The target is a cystatin domain-containing protein from a teleost fish, and the binder is a nanobody.

Target sequence: MGGRSEASMDEQGVKDALQYAVVEHNKERNDLYISQVAKVVKVEKQVVAGIKYYFTVEMARTSCRKGGVEKLCAVHDDPEIAAPYECTFDVWSQPWIHSIVVTKGCNH

Starting nanobody: QVQLQESGGGLVQAGGSLRLSCAASGSISSNNLMTWYRQAPGKQREWVATMVNGVKIHYASSVEGRFTLSRDNAKNTVYLQMNSLKPEDTAVYYCNLNDDYGEYWGQGTQVTVSS

A model of the two together, with the target as the first chain:
């Protein structure tokens, strides 16, 4: 299997994987407001049985309320409400079995 | 930098066949996925088939048994043989390569299947 390598946010697969992870993250949170990616710290990928993407991001609370579909929303203007925190998302995509598995770790 | 070039698209009547080619230039890591996607007008891109590390092949259920993915290592080219074509196979077909160093897309080739 291939090793982990640096990946770019310009890759469509990377964009799709991060969006999926953020949607799952917000579903799991017991918060009225959506968190969004405030900063992408690092992106890596690994070609395995499928592709595994490794994100290190800074998440922050937005002024958008949950509506069941996660979108890009602006980070809240008030730093105390935005309250940024670091997360990692490991996203493993295997399209031939329709599987996307997210493993996350947040320091929040 | 890898560049991908699709060819072989065209107009064909239902029940007919076409063979698409995806020729790669540049250095590709040994760990790679070569994927065909297709996109019909007004629809989202649909996964068609993937070749893993030049060996293992997976097909979408909608094309399995009709489409065959193969490669020619001497020419660094992957082929999609499309048999028993149906009007619903009409789309722009894109080849995509994902390896340790990047994700690369071809320009697309139009396939039109008339009834």
């Amino acid at each position: 299997m291939g090793g982990r390598s640096e990946a770019s946010m310009d890759e469509q697969g990377v964009k799709d994987a991060l969006q999926y992870a953020v949607v799952e993250h917000n579903k799991e949170r017991n918060d009225l407001y959506i968190s969004q990616v405030a900063k992408v710290v690092k992106v890596e990928k690994q070609v395995v049985a499928g592709i595994k993407y490794y994100f290190t991001v800074e998440m922050a609370r937005t002024s958008c309320r949950k509506g069941g579909v996660e979108k890009l929303c602006a980070v809240h203007d008030d730093p105390e409400i935005a309250a940024p925190y670091e997360c990692t998302f490991d996203v493993w995509s295997q399209p031939w079995i329709h599987s996307i598995v997210v493993t996350k770790g947040c320091n929040h | 930098q890898v560049q991908l070039q699709e060819s072989g698209g065209g107009l064909v009547q239902a029940g007919g066949s076409l063979r698409l080619s995806c020729a790669a230039s540049g250095s590709i890591s040994s760990n790679n996925l070569m994927t065909w996607y297709r996109q019909a007008p007004g629809k989202q891109r649909e996964w068609v088939a993937t070749m893993v590390n030049g060996v293992k092949i997976h097909y979408a259920s909608s094309v399995e048994g009709r489409f065959t993915l193969s490669r020619d290592n001497a020419k660094n080219t992957v082929y999609l043989q499309m048999n028993s074509l149906k009007p619903e196979d009409t789309a722009v077909y894109y080849c995509n390569l994902n390896d340790d160093y990047g994700e690369y897309w071809g320009q697309g080739t139009q396939v039109t299947v008339s009834s």

The site spans the target's N-terminal stretch (M1, G2, S5), the start of a helix (E11 to G13), a patch of strand and loop (K45, V47, G50, I51, Y53), and a loop carrying P95 and W96. Numbering runs sequentially along each chain, with no antibody scheme, and every mutation is in the binder. None of these nanobodies has been made or tested, so all structures and binding effects are predictions.

## D99I

The binder's D99, in CDR3, hydrogen-bonds to target K45 through its backbone. Swapping it for isoleucine is predicted to be neutral for binding, so the starting design remains the running best. I99 keeps the bond, which needs no particular side chain, and neighboring D100 gains one to the backbone of target V47, with no evident benefit.

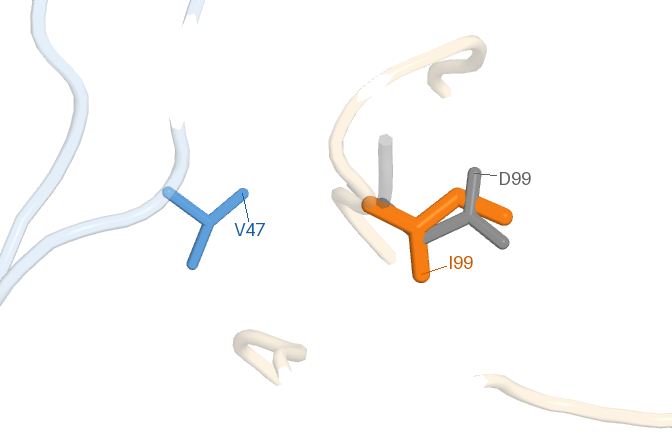
D99I near target V47, with the old side chain in gray, the new one in orange and the target in blue. In every panel, a dashed line is a polar contact in that particular model; a bond that most other predictions lack is treated as absent in the text.

## N32Y

N32, in CDR1, only grazes target V47. A tyrosine here makes no real difference to predicted complex formation and is not kept. Y32 also just brushes V47, so the larger ring apparently finds little extra surface to cover.

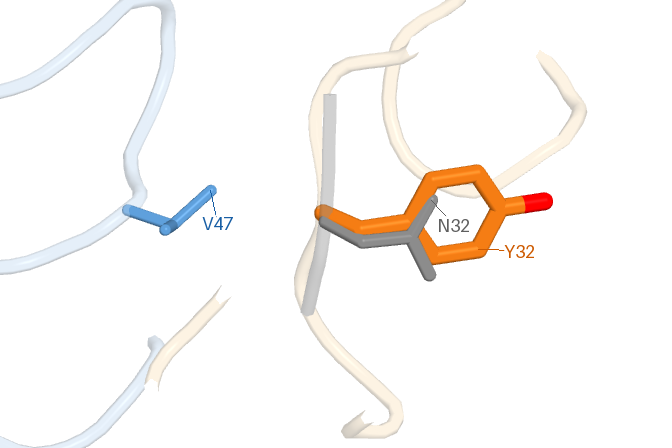
N32Y beside target V47.

## N98L

N98, in CDR3, hydrogen-bonds to target K45 and rests against I51. Should the binder carry N98L, its affinity is expected to fall. The variant has no reliable modelled pose. Leucine is close to asparagine in size but cannot hydrogen-bond through its side chain, which may be the problem.

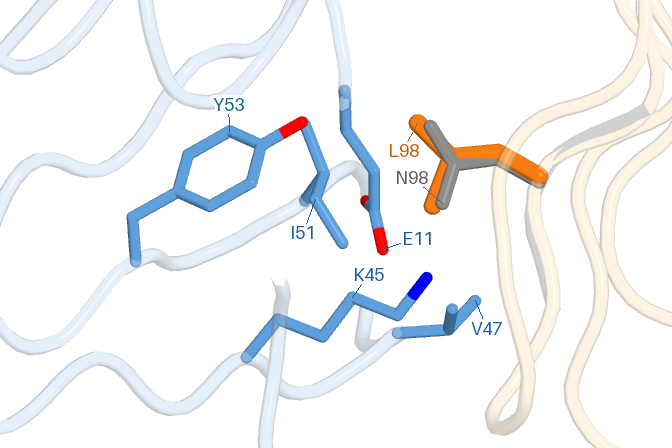
N98L among target E11, K45, V47, I51 and Y53.

## E103R

E103, in CDR3, lies against target E11 and Q12 and hydrogen-bonds to the backbone of Q12 and G13, despite sharing E11's negative charge. For the E103R variant, predicted affinity falls steeply, and no trustworthy pose emerges. Arginine could in principle pair with E11, but the exposed backbone NH groups at the start of a helix suit an acceptor like glutamate, and arginine is a donor.

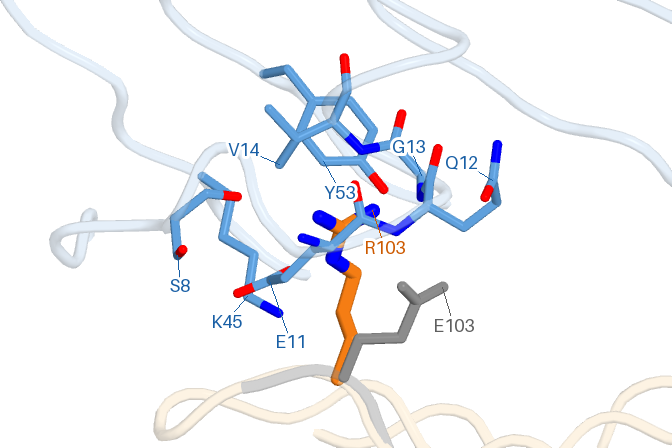
E103R laid onto the earlier design's pose, near target E11, Q12, G13 and K45.

## N31Y

N31, in CDR1, sits against target M1, G2 and V47 and hydrogen-bonds to the G2 backbone. In the N31Y variant, modelled recognition of the target is greatly improved, making it the new running best. Y31 gives up that bond but touches the same residues, while binder N98 gains a hydrogen bond to target Y53. The broad ring probably covers this largely nonpolar patch better than a small amide does.

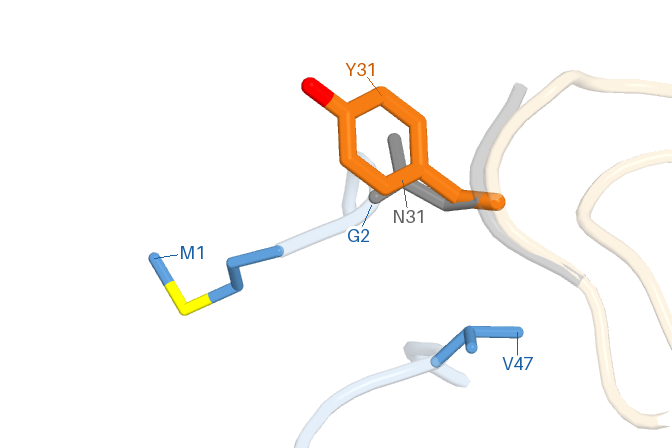
N31Y against target M1, G2 and V47.

## D99Q

With Y31 in place, D99 still bonds to target K45 through its backbone. The computed effect of a glutamine here is unfavorable for binding, and the mutation is dropped. Q99 preserves the bond, while binder L33 loses touch with target V47. Whether that explains the decline is unclear.

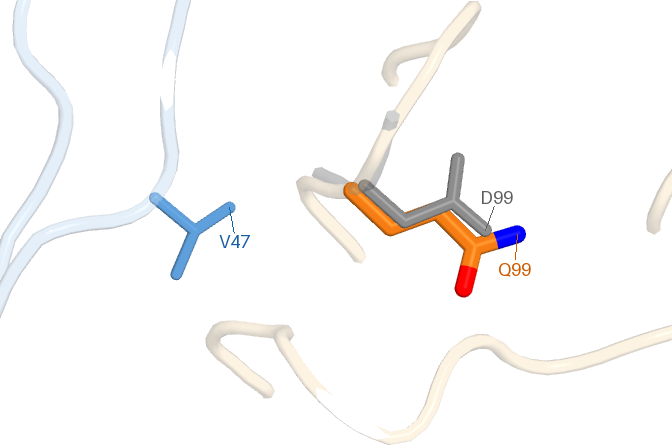
D99Q near target V47.

## E103D

This mutation keeps the charge of E103 but shortens the side chain that reaches target E11, Q12 and G13. The predicted consequence for complex formation is a large loss. D103 stays close to E11 and bonds to the G13 backbone, but no longer holds Q12. Binder W105 also loses Q12, and L33 loses V47. Charge alone seems insufficient: glutamate's reach appears to matter too.

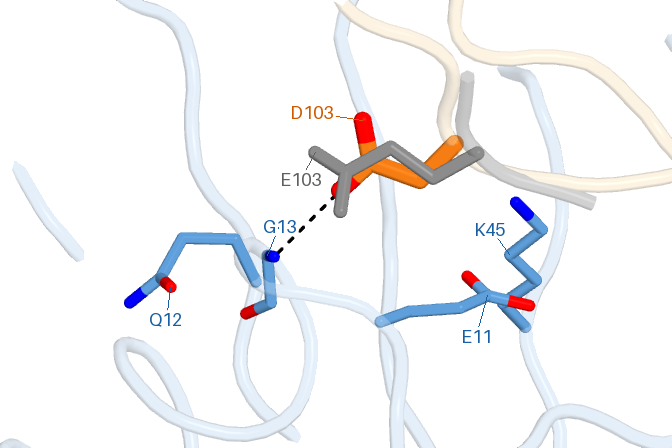
E103D with target E11, Q12, G13 and K45.

## L33F

L33, in CDR1, nestles against target V47, G50 and I51. Should the binder carry phenylalanine instead, its predicted affinity drops sharply. The complex can no longer be modelled with confidence. Both side chains are hydrophobic, so the likelier issue is shape, with a rigid ring fitting poorly where leucine sits.

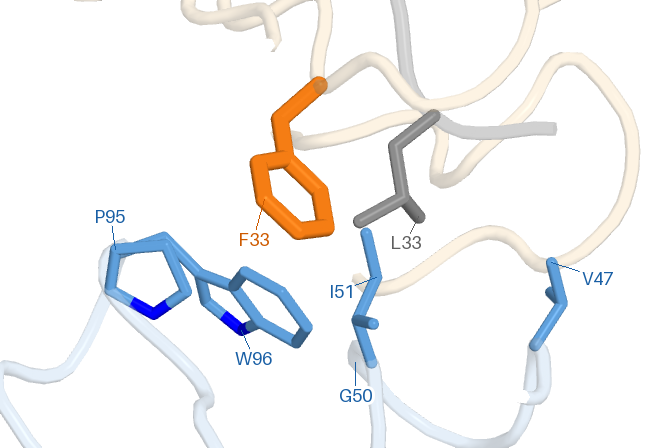
L33F among target V47, G50, I51, P95 and W96.

## L33I+D100K

This variant changes both L33, which touches target V47, G50 and I51, and D100, whose backbone bonds to target S5. Its predicted affinity falls far below that of the running best, with no dependable pose. Isoleucine branches closer to the backbone than leucine, and lysine reverses a charge in CDR3. Either could be responsible.

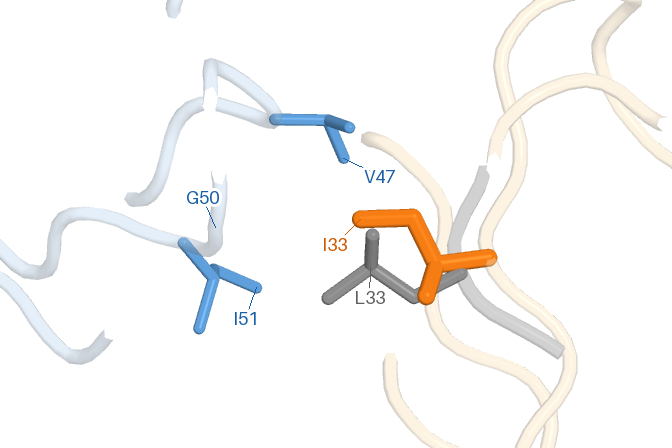
L33I laid onto the earlier design's pose, by target V47, G50 and I51.

## N32R+N53F

The binder's N32, in CDR1, and N53, in CDR2, each make only glancing contact with target V47. With arginine and phenylalanine in their places, computed recognition is much poorer, and the pose is uncertain. Such light contacts do not explain so large a loss. Tyrosine was tolerated at 32 in the starting design, but that says little about arginine, so neither mutation can be singled out.

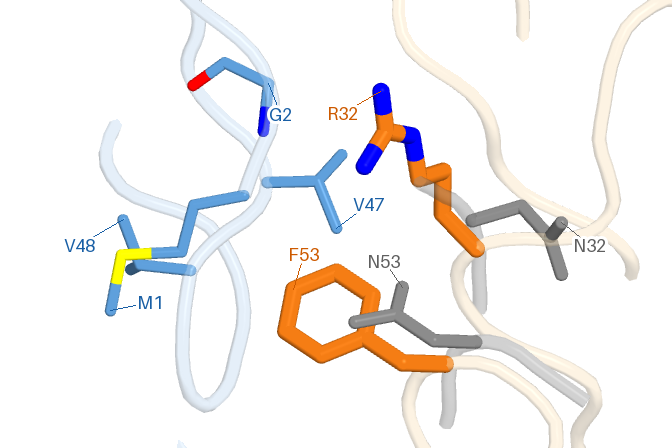
N32R+N53F near target M1, G2, V47 and V48.

## G102D

G102, in CDR3, makes a backbone hydrogen bond to target K45. Giving it an aspartate side chain is predicted to be unfavorable for binding. D102 keeps the bond but brings a negative charge close to target E11. Repulsion may contribute, and the loop may also depend on glycine's small size and flexibility.

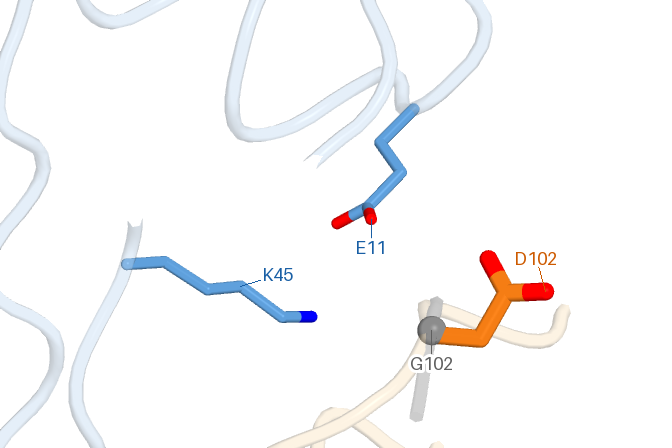
G102D next to target E11 and K45.

## T50I+Y101N

T50, in CDR2, leans on target W96, while Y101, in CDR3, has no consistent contact with the target. Together, T50I+Y101N bring a gain in predicted complex formation and become the running best. I50 touches P95 as well as W96, N101 makes no lasting contact, and binder L33 slips away from V47. A more hydrophobic side chain plausibly suits the proline and tryptophan rings, but Y101N could act through the shape of CDR3, so the credit stays with the pair.

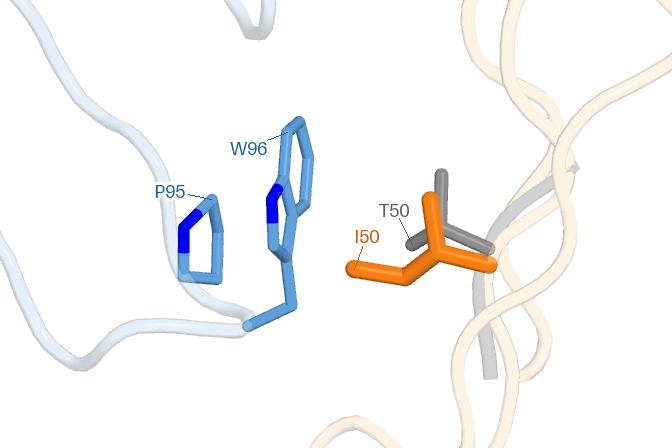
T50I against target P95 and W96.

## D99Q in a new background

D99, its backbone still bonded to target K45, is again changed to glutamine, now alongside Y31, I50 and N101. If this binder carries D99Q, its affinity is expected to rise, and the variant becomes the running best. Q99 makes the same backbone bond, so the contacts do not explain the gain. Since this mutation was unfavorable earlier, its effect may depend on the surrounding sequence, perhaps on nearby position 101.

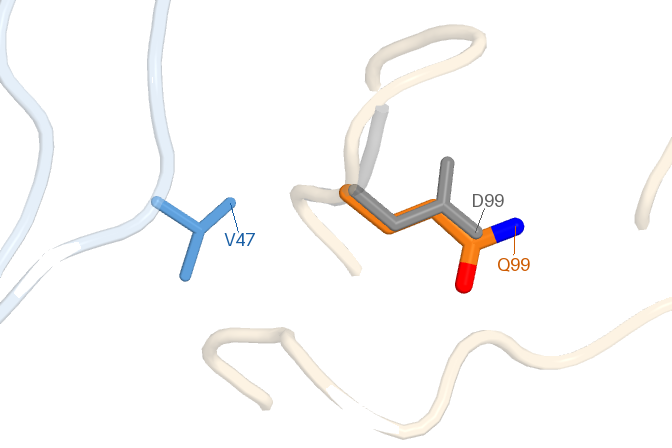
D99Q in the updated binder, near target V47.

## G102I

Here G102, with its backbone bond to target K45, takes on a branched hydrophobic side chain. For the G102I variant, predicted affinity plunges, and no convincing pose is found. With both charged and uncharged replacements faring worse, the simplest inference is that this position needs glycine's compactness or backbone freedom.

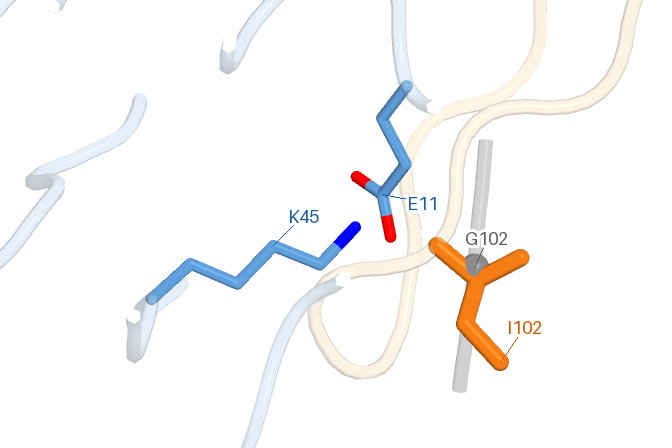
G102I laid onto the earlier design's pose, near target E11 and K45.

## N98Y

In the running best, N98 hydrogen-bonds to target K45 and Y53 and lies against I51. In the N98Y variant, modelled recognition is far poorer, with no reliable placement on the target. Tyrosine can hydrogen-bond, but its hydroxyl sits at the far end of a large ring, probably out of position for the partners asparagine reaches.

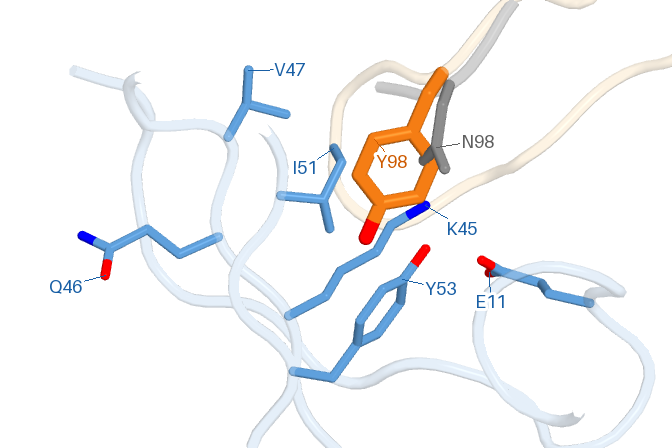
N98Y laid onto the earlier design's pose, among target K45, V47, I51 and Y53.

## E103I

Isoleucine removes the charge of E103, which still sits near target E11 and bonds to the Q12 and G13 backbone. The predicted effect is strongly unfavorable for binding, and the pose becomes uncertain. Any relief from repulsion is apparently outweighed by losing those bonds. Taken with arginine and aspartate, this suggests a need for an acceptor of glutamate's length.

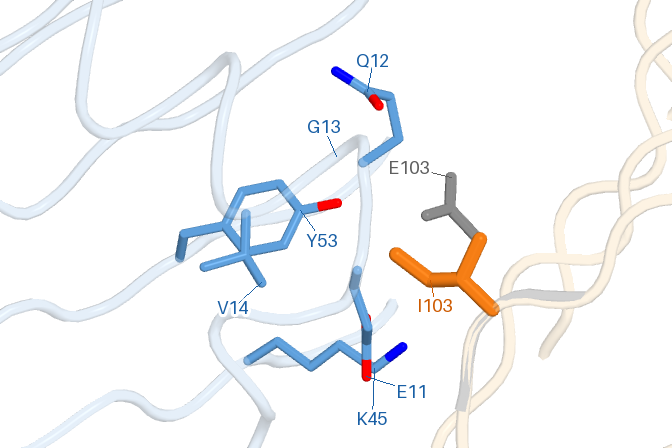
E103I laid onto the earlier design's pose, near target E11, Q12 and G13.

## N98W

Tryptophan puts a double ring where N98 meets target K45, I51 and Y53. The computed result is a heavy loss for complex formation, with no credible pose. Like leucine and tyrosine, it probably cannot reproduce the close-range hydrogen bonding of a compact amide, and its bulk may add crowding.

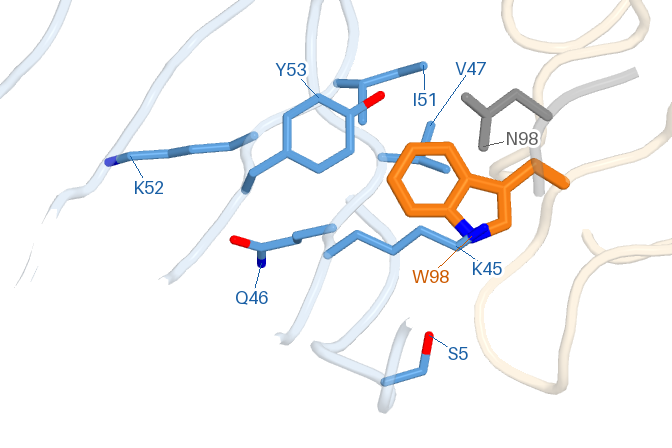
N98W among target K45, V47, I51 and Y53.

## What this target wants

The best design overall carries N31Y+T50I+D99Q+Y101N. It has a confidently modelled interface and is predicted to bind far better than the starting nanobody.

Final sequence: QVQLQESGGGLVQAGGSLRLSCAASGSISSYNLMTWYRQAPGKQREWVAIMVNGVKIHYASSVEGRFTLSRDNAKNTVYLQMNSLKPEDTAVYYCNLNQDNGEYWGQGTQVTVSS

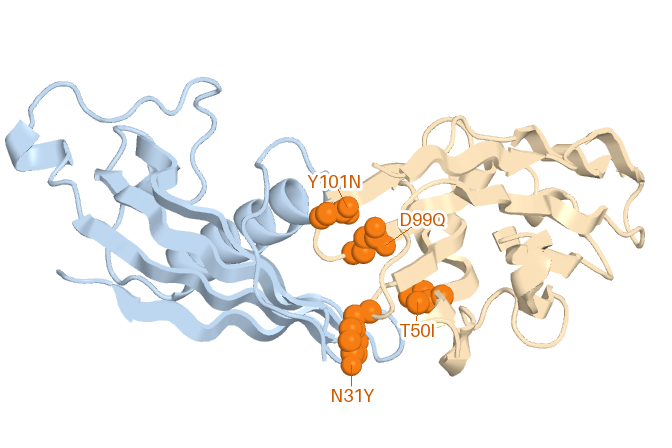
The final complex, with the target in pale blue, the binder in pale orange and the mutated side chains as orange spheres.

The predictions favor a precise polar CDR3 supported by hydrophobic contacts. Binder position 98 prefers asparagine, bonding to target K45 and Y53. Position 103 prefers glutamate, reaching the backbone of target Q12 and G13 even with E11 nearby. Position 102 does best as glycine, and its backbone joins those of 99 and 100 in holding target K45 and S5. Glutamine at 99 is favored only in the background containing I50 and N101.

Around this center, the models favor tyrosine at 31 over target M1, G2 and V47, the largest gain from a single mutation, and leucine at 33 against G50 and I51. Target P95 and W96 meet binder W47 and I50, though isoleucine's benefit is seen only together with N101. Binder V52 and H58 also touch W96, and W105 touches Q12, but these were never varied.

The predictions argue against hydrophobic or aromatic replacements at 98, added side chains at 102, phenylalanine at 33, and shortening, reversing or removing the acidic side chain at 103. They also disfavor the pairs L33I+D100K and N32R+N53F.